# Side-chain swaps in a nanobody against a thioredoxin family protein

An isoleucine on a β-strand, beside a helix, sat at the heart of the site on this target, a thioredoxin family protein from Gammaproteobacteria. The starting nanobody met it with both backbone and side chains.

Target sequence: MKEVKVLGTGCTKCIKTIEIISKIADELNIEVQINKVTDPETIMGYGVMTTPAIIINDVNVHSGSIPHRNEIETWLRDD

Starting nanobody: QVQLVESGGGLVQAGGSLRLSCAASGRTYDIKQMGWFRQAPGKEREFVAAISYRGRVTYYADSVKGRFTISRDNAKNTVYLQMNSLKPEDTAVYYCAAFGKDSYDFSPSYVDYWGQGTQVTVSS

This is the structural model for those sequences.
Amino acid sequence: MKEVKVLGTGCTKCIKTIEIISKIADELNIEVQINKVTDPETIMGYGVMTTPAIIINDVNVHSGSIPHRNEIETWLRDD
Amino acid sequence: QVQLVESGGGLVQAGGSLRLSCAASGRTYDIKQMGWFRQAPGKEREFVAAISYRGRVTYYADSVKGRFTISRDNAKNTVYLQMNSLKPEDTAVYYCAAFGKDSYDFSPSYVDYWGQGTQVTVSS
Repeated sequence: MKEVKVLGTGCTKCIKTIEIISKIADELNIEVQINKVTDPETIMGYGVMTTPAIIINDVNVHSGSIPHRNEIETWLRDD
Repeated sequence: QVQLVESGGGLVQAGGSLRLSCAASGRTYDIKQMGWFRQAPGKEREFVAAISYRGRVTYYADSVKGRFTISRDNAKNTVYLQMNSLKPEDTAVYYCAAFGKDSYDFSPSYVDYWGQGTQVTVSS
């Protein structure tokens, strides 16, 4: 099971990011836990400069835009 | 059209555990995501956890991650919330929620069906 943190204060891009990751995980039959992180102090603690930001295995793999499908597939298939 | 019945609420000491269940009946084929919300006295109803139709994707509010686990048994049309390491701040009425279409906002306004609620009280 992969833990995916989506950092952002509930913006439209943040919601769409969660949607796209969820749909791809379901299509690939991959177990994913999505943690929506909206608290500004917590977000600042991760040191990200832009949102939405995506943290997998404590690594910021993407920020500042809605990720593309091929990027998401790469992340979900990697260990 | 869809009825949701919660069970498993009660009084528990801080640090304790409790498992909530929510059984769906009626036109359950119309249900996609299911989840849990909670409402403490004087506060707005807030999102706790949700689970996708196939049960592969789970979502948690920041305040409960690592302590609460949502799961789903589609053969029984039932969703569960395992609550561990309970804190007095978790005291609330917990509502089962069902979405007729997938929502990634998890705002209460997108919920199509609500349960009656079950009280969870965590004493210090």

Residues are numbered sequentially along each chain, without an antibody numbering scheme. All structures and binding outcomes described here were computed, not measured.

The binder's CDR2 and adjoining framework paired with the target's strand at Val32 and that isoleucine, Ile34. CDR2 and CDR3 also lay against the target's helix, from Ile15 to Asp26. Each design was made from, and compared with, the best design so far.

## S52N

The CDR2 swap S52N strengthened the modelled interaction. Serine had only grazed the target's Asp26, whereas the longer asparagine hydrogen-bonded to it. The binder's Arg54 lost its bond to the Asp26 backbone, but Tyr60 and Asp62 gained contacts with the target's Lys36 and Val37, so the benefit may have been partly indirect. This became the best design so far.

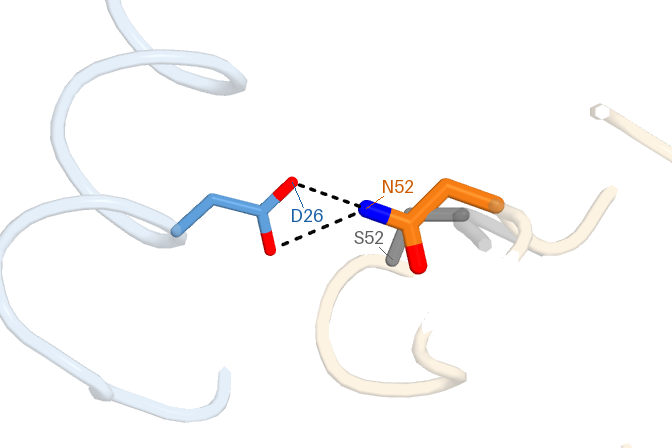
S52N beside the target's Asp26, with the old side chain gray, the new one orange and target residues blue. Throughout, dashed lines are the polar contacts of just the one model drawn; some don't hold up in repeat predictions, and the text doesn't count them.

## D105L

D105L, in CDR3, brought a predicted loss. Leucine still packed against the target's Ile15, but the hydrogen bond from this position's backbone to the target's Lys36 disappeared. Aspartate's negative charge may have helped hold that lysine in place.

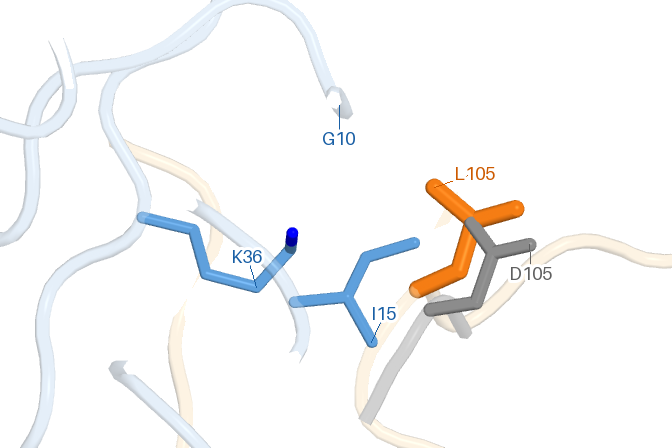
D105L with the target's Gly10, Ile15 and Lys36.

## K32E, R56T and S109E

Together, K32E, R56T and S109E came out ahead in the prediction. Binder positions 32 (CDR1) and 109 (CDR3) had no lasting target contact before or after. In CDR2, Thr56 kept the backbone pairing with the target's Val32 and traded arginine's contacts with Asn29 for a hydrogen bond to Asp26.

The binder's Asn52 let go of Asp26, while Arg54 gained a salt bridge and a hydrogen bond to that residue. This rearrangement may have helped, though no swap was tested alone. All three were carried forward in the new best design so far.

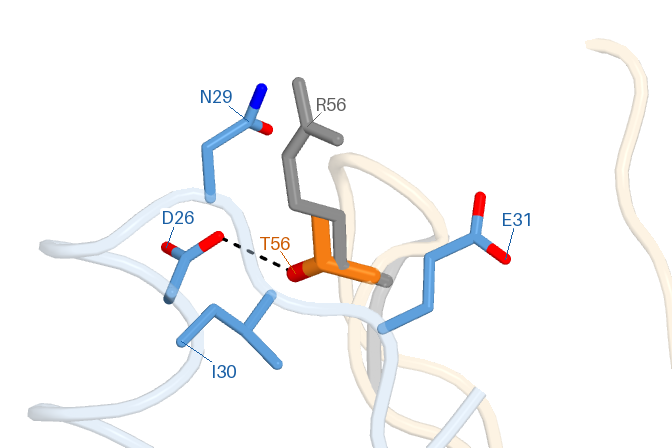
R56T with the target's Asp26, Asn29, Ile30 and Glu31.

## V57I, Y59L and D105E

Combining V57I, Y59L and D105E caused a large predicted loss, with no reliable binding pose. In CDR2, Val57 and Tyr59 had both packed against the target's Ser22 and Ile34, and Tyr59 had also touched Ile18 and hydrogen-bonded to Ser22. Reshaping this pair may have spoiled the fit between helix and strand, but the swaps could not be separated.

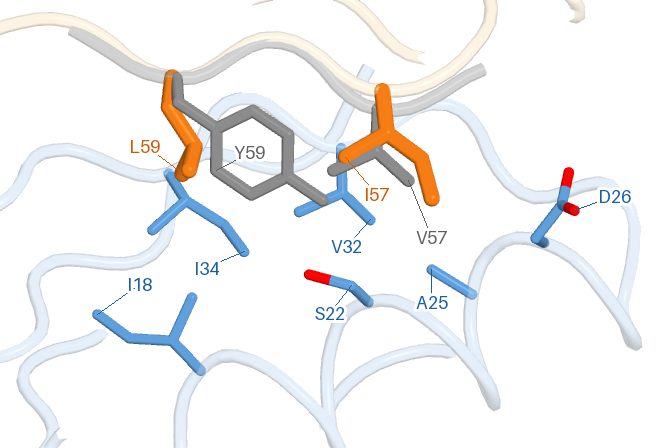
Y59L and V57I laid onto the earlier pose, near the target's Ile18, Ser22, Asp26 and Ile34.

## D30R

D30R left the prediction essentially unchanged. Neither side chain at this CDR1 position held a contact with the target, which probably explains why reversing the charge mattered so little. The swap was not kept.

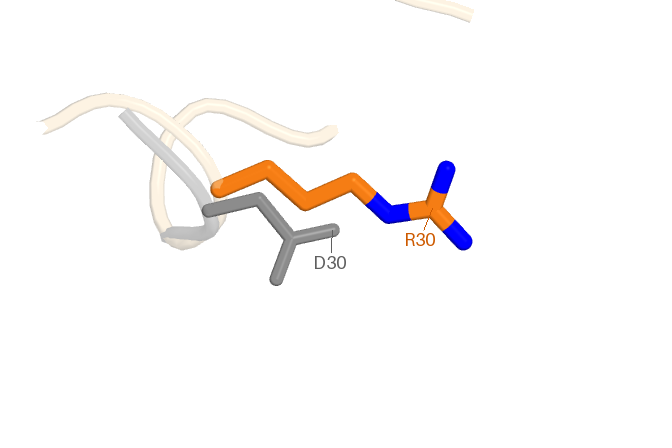
D30R, with no target residue close enough to draw.

## R54F, T58V and Y104F

With R54F, T58V and Y104F, the modelled interaction became much weaker. Val58 preserved the strand pairing, and Phe104 in CDR3 still covered the target's Ile18, Glu19 and Ser22. Phe54, however, lost arginine's salt bridge to the target's Asp26 and its hydrogen bonds to Asp26 and Asn29. An uncharged ring can replace neither, making R54F the likeliest cause.

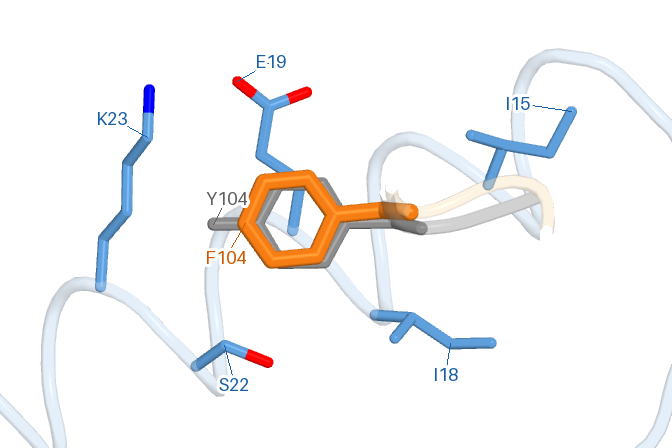
Y104F with the target's Ile15, Ile18, Glu19, Ser22 and Lys23.

## Y59H, Y104K and F106S

The design carrying Y59H, Y104K and F106S fell far behind in the prediction, and the nanobody could not be placed with confidence. The binder's Phe106 had only brushed the target's Lys36, so losing both tyrosines that covered the target's Ile18 seemed the more probable explanation.

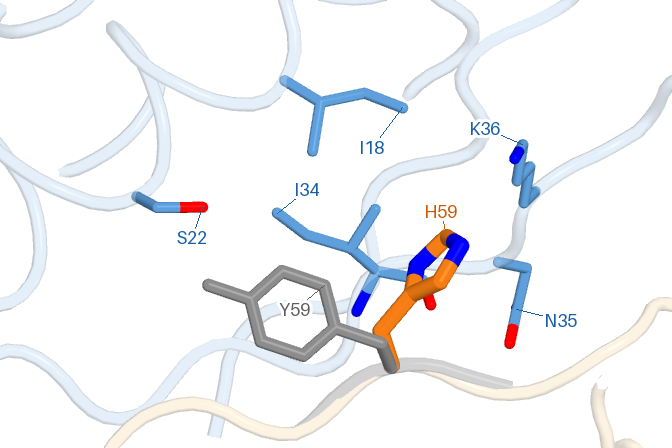
Y59H laid onto the earlier pose, near the target's Ile18, Ser22 and Ile34.

## R54E

R54E alone produced a large predicted loss and left no dependable pose. It put a negative charge where arginine had bonded to the target's Asp26 and Asn29, presumably turning attraction to the aspartate into repulsion.

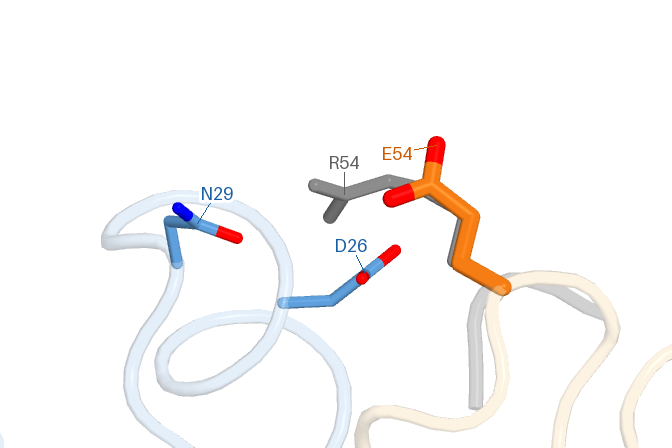
R54E laid onto the earlier pose, beside the target's Asp26 and Asn29.

## T58A

The prediction held about level with T58A, which was not adopted. Alanine made the same backbone hydrogen bonds to the target's Val32 and Ile34 as threonine, suggesting that this CDR2 position worked mainly through its main chain.

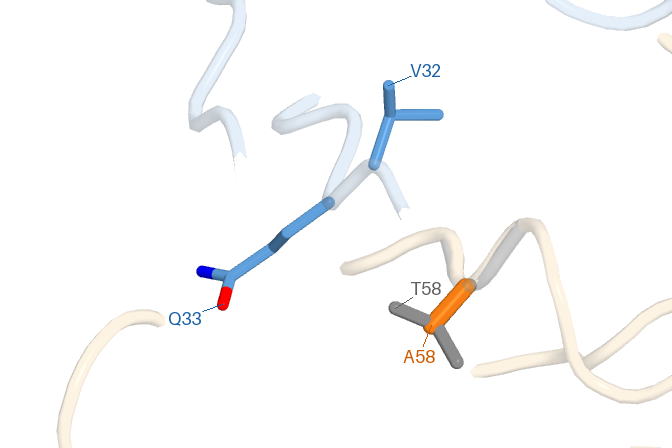
T58A beside the target's Val32 and Gln33.

## Y104S

Y104S sharply weakened the modelled interaction. Serine still touched the target's Ile18 and Glu19, even hydrogen-bonding to the Glu19 backbone, but no longer packed on Ser22. The binder's Asp62 and Asp105 also lost their bonds to the target's Lys36. A small polar group apparently could not substitute for a broad ring lying on the helix.

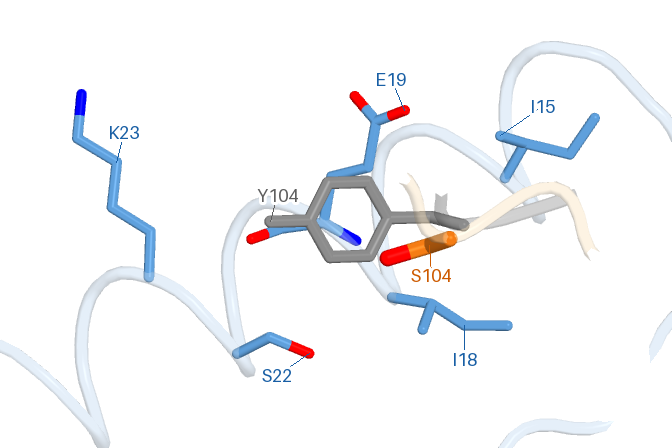
Y104S with the target's Ile18, Glu19 and Ser22.

## T58L, Y104F and D105E

T58L, Y104F and D105E together made little predicted difference and were not retained. Leu58 kept the strand pairing and added packing on the target's Met1 and Gln33. Phe104 matched tyrosine's helix contacts, and Glu105 preserved those with the target's Ile15 and Lys36. Unless opposing effects cancelled, the hydroxyl at 104 was dispensable and either acid served at 105.

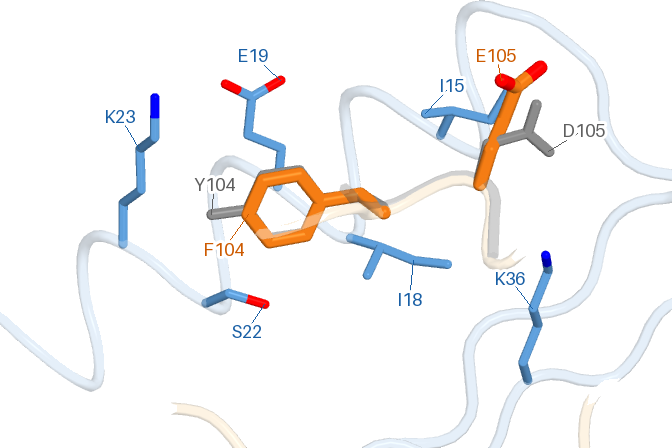
Y104F and D105E with the target's Ile15, Ile18, Glu19, Ser22 and Lys36.

## T58P, Y59T and Y104N

A large predicted loss followed T58P, Y59T and Y104N, and no trustworthy pose emerged. Proline lacks the backbone NH used in strand pairing, and the other swaps removed both rings from the target's helix. Any of these could have been responsible.

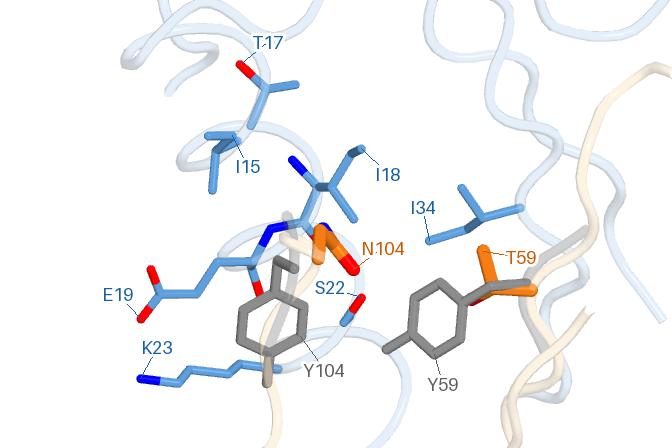
Y104N and Y59T laid onto the earlier pose, near the target's Ile18, Glu19, Ser22 and Ile34.

## Y59T, D105F and F106Y

Y59T, D105F and F106Y came out far behind in the prediction. The short Thr59 kept the target's Ile34 but lost Ile18 and Ser22. Phe105, like leucine earlier, stayed on the target's Ile15 without the bond to Lys36. Tyr106 packed against that lysine, which evidently did not compensate.

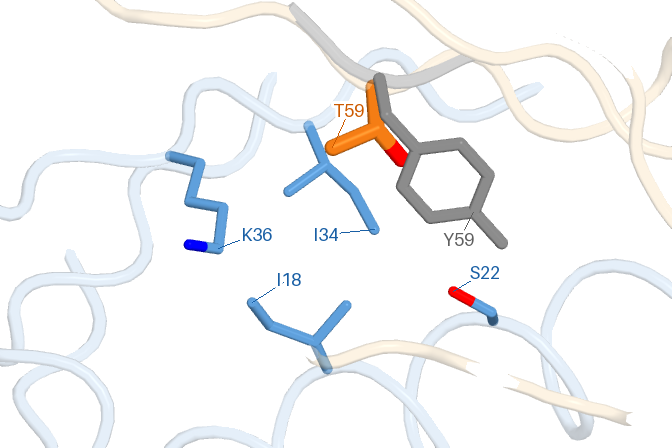
Y59T with the target's Ile18, Ser22, Ile34 and Lys36.

## V57E, Y104R and F106W

The modelled interaction was far weaker with V57E, Y104R and F106W, and the pose was unresolved. Charged side chains replaced binder residues that had packed on the target's Ile34 and Ile18. Burying charge there would probably be costly, although the bulkier tryptophan might also have contributed.

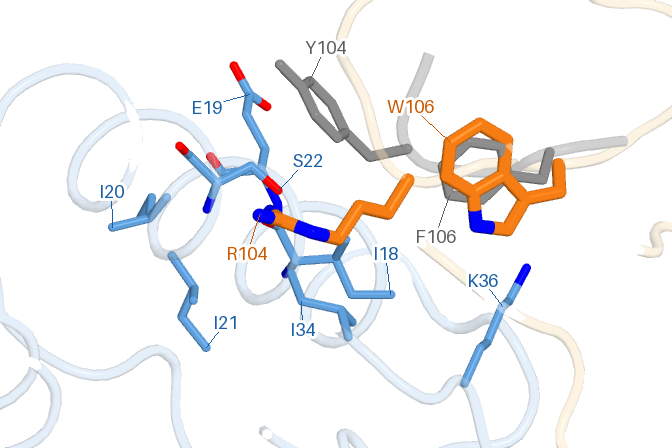
Y104R and F106W laid onto the earlier pose, near the target's Ile18, Glu19, Ser22 and Lys36.

## Y104M

Y104M led to a large predicted loss. Methionine packed on the target's Ile18 and Glu19 but, like serine, missed Ser22. Because phenylalanine had kept that contact, a flat ring appeared to matter more than hydrophobicity alone.

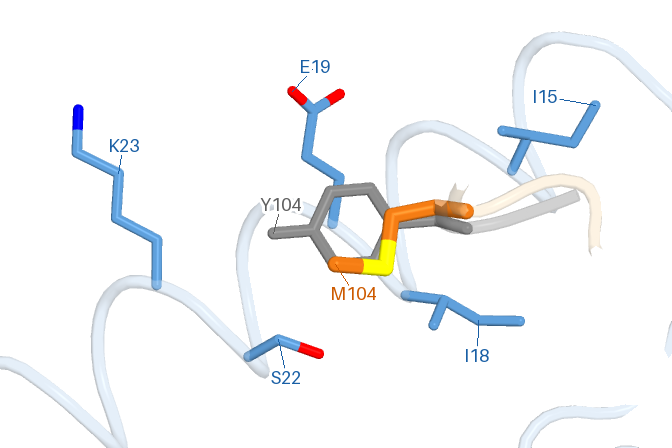
Y104M with the target's Ile18, Glu19 and Ser22.

## Y53K

Y53K scarcely moved the prediction and was set aside. Although in CDR2, neither residue engaged the target steadily. The binder's Lys65 exchanged its closeness to the target's like-charged Lys5 for a hydrogen bond to Gln33, without evident benefit.

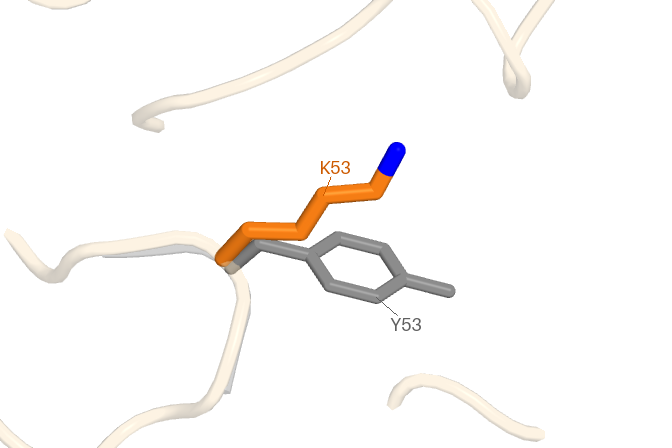
Y53K, with no target residue near enough to show.

## R54K, T58I and Y59H

R54K, T58I and Y59H left the design far behind in the prediction. Lys54 reproduced arginine's polar contacts, and Ile58 kept its strand pairing. His59 still reached the target's Ser22 and Ile34 but lost Ile18, making its smaller ring a plausible cause. Elsewhere, the binder's Val57 came off Ile34, Tyr60 and Asp62 lost their backbone bonds to the target's Lys36, and the binder's Glu32 approached the like-charged Asp26.

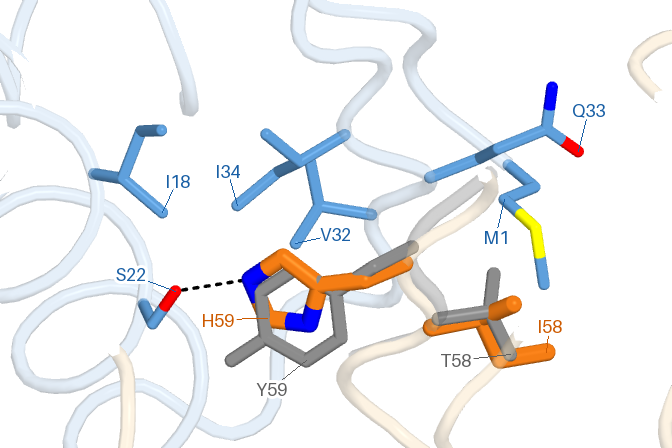
Y59H and T58I with the target's Met1, Ile18, Ser22, Gln33 and Ile34.

## The best design and what the predictions favor

The best design overall carried K32E, S52N, R56T and S109E. It came out far ahead of the start in the prediction, with a confidently modelled interface.

Final nanobody: QVQLVESGGGLVQAGGSLRLSCAASGRTYDIEQMGWFRQAPGKEREFVAAINYRGTVTYYADSVKGRFTISRDNAKNTVYLQMNSLKPEDTAVYYCAAFGKDSYDFSPEYVDYWGQGTQVTVSS

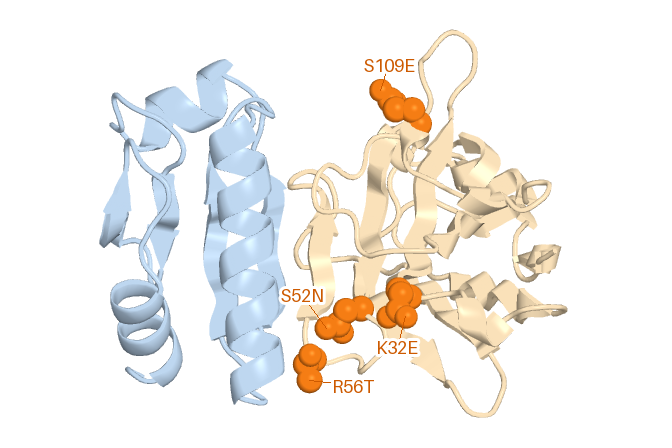
The final complex, with the target pale blue, the binder pale orange and side chains that differ from the start as orange spheres.

The predictions favor a binder that pairs with the target's strand at Val32, Ile34 and Lys36 through the backbone of positions 56, 58, 60 and 62. Position 58 appears to accept small or larger aliphatic side chains, though proline is a poor prospect.

Against the target's helix, they favor an aromatic ring at 104, spanning Ile18, Glu19 and Ser22, and the pair Val57 and Tyr59, bridging to Ile34. Every design that replaced Tyr59 fell far behind in the prediction, although always alongside other swaps. The polar contacts call for a positive residue at 54 facing the target's Asp26, with arginine best supported and Thr56 bonding nearby, and an acid at 105 near the target's Lys36.

The changes to avoid are a negative charge at 54, loss of the ring at 104, a hydrophobic replacement at 105 and, less certainly, a smaller residue at 59 or a charge at 57.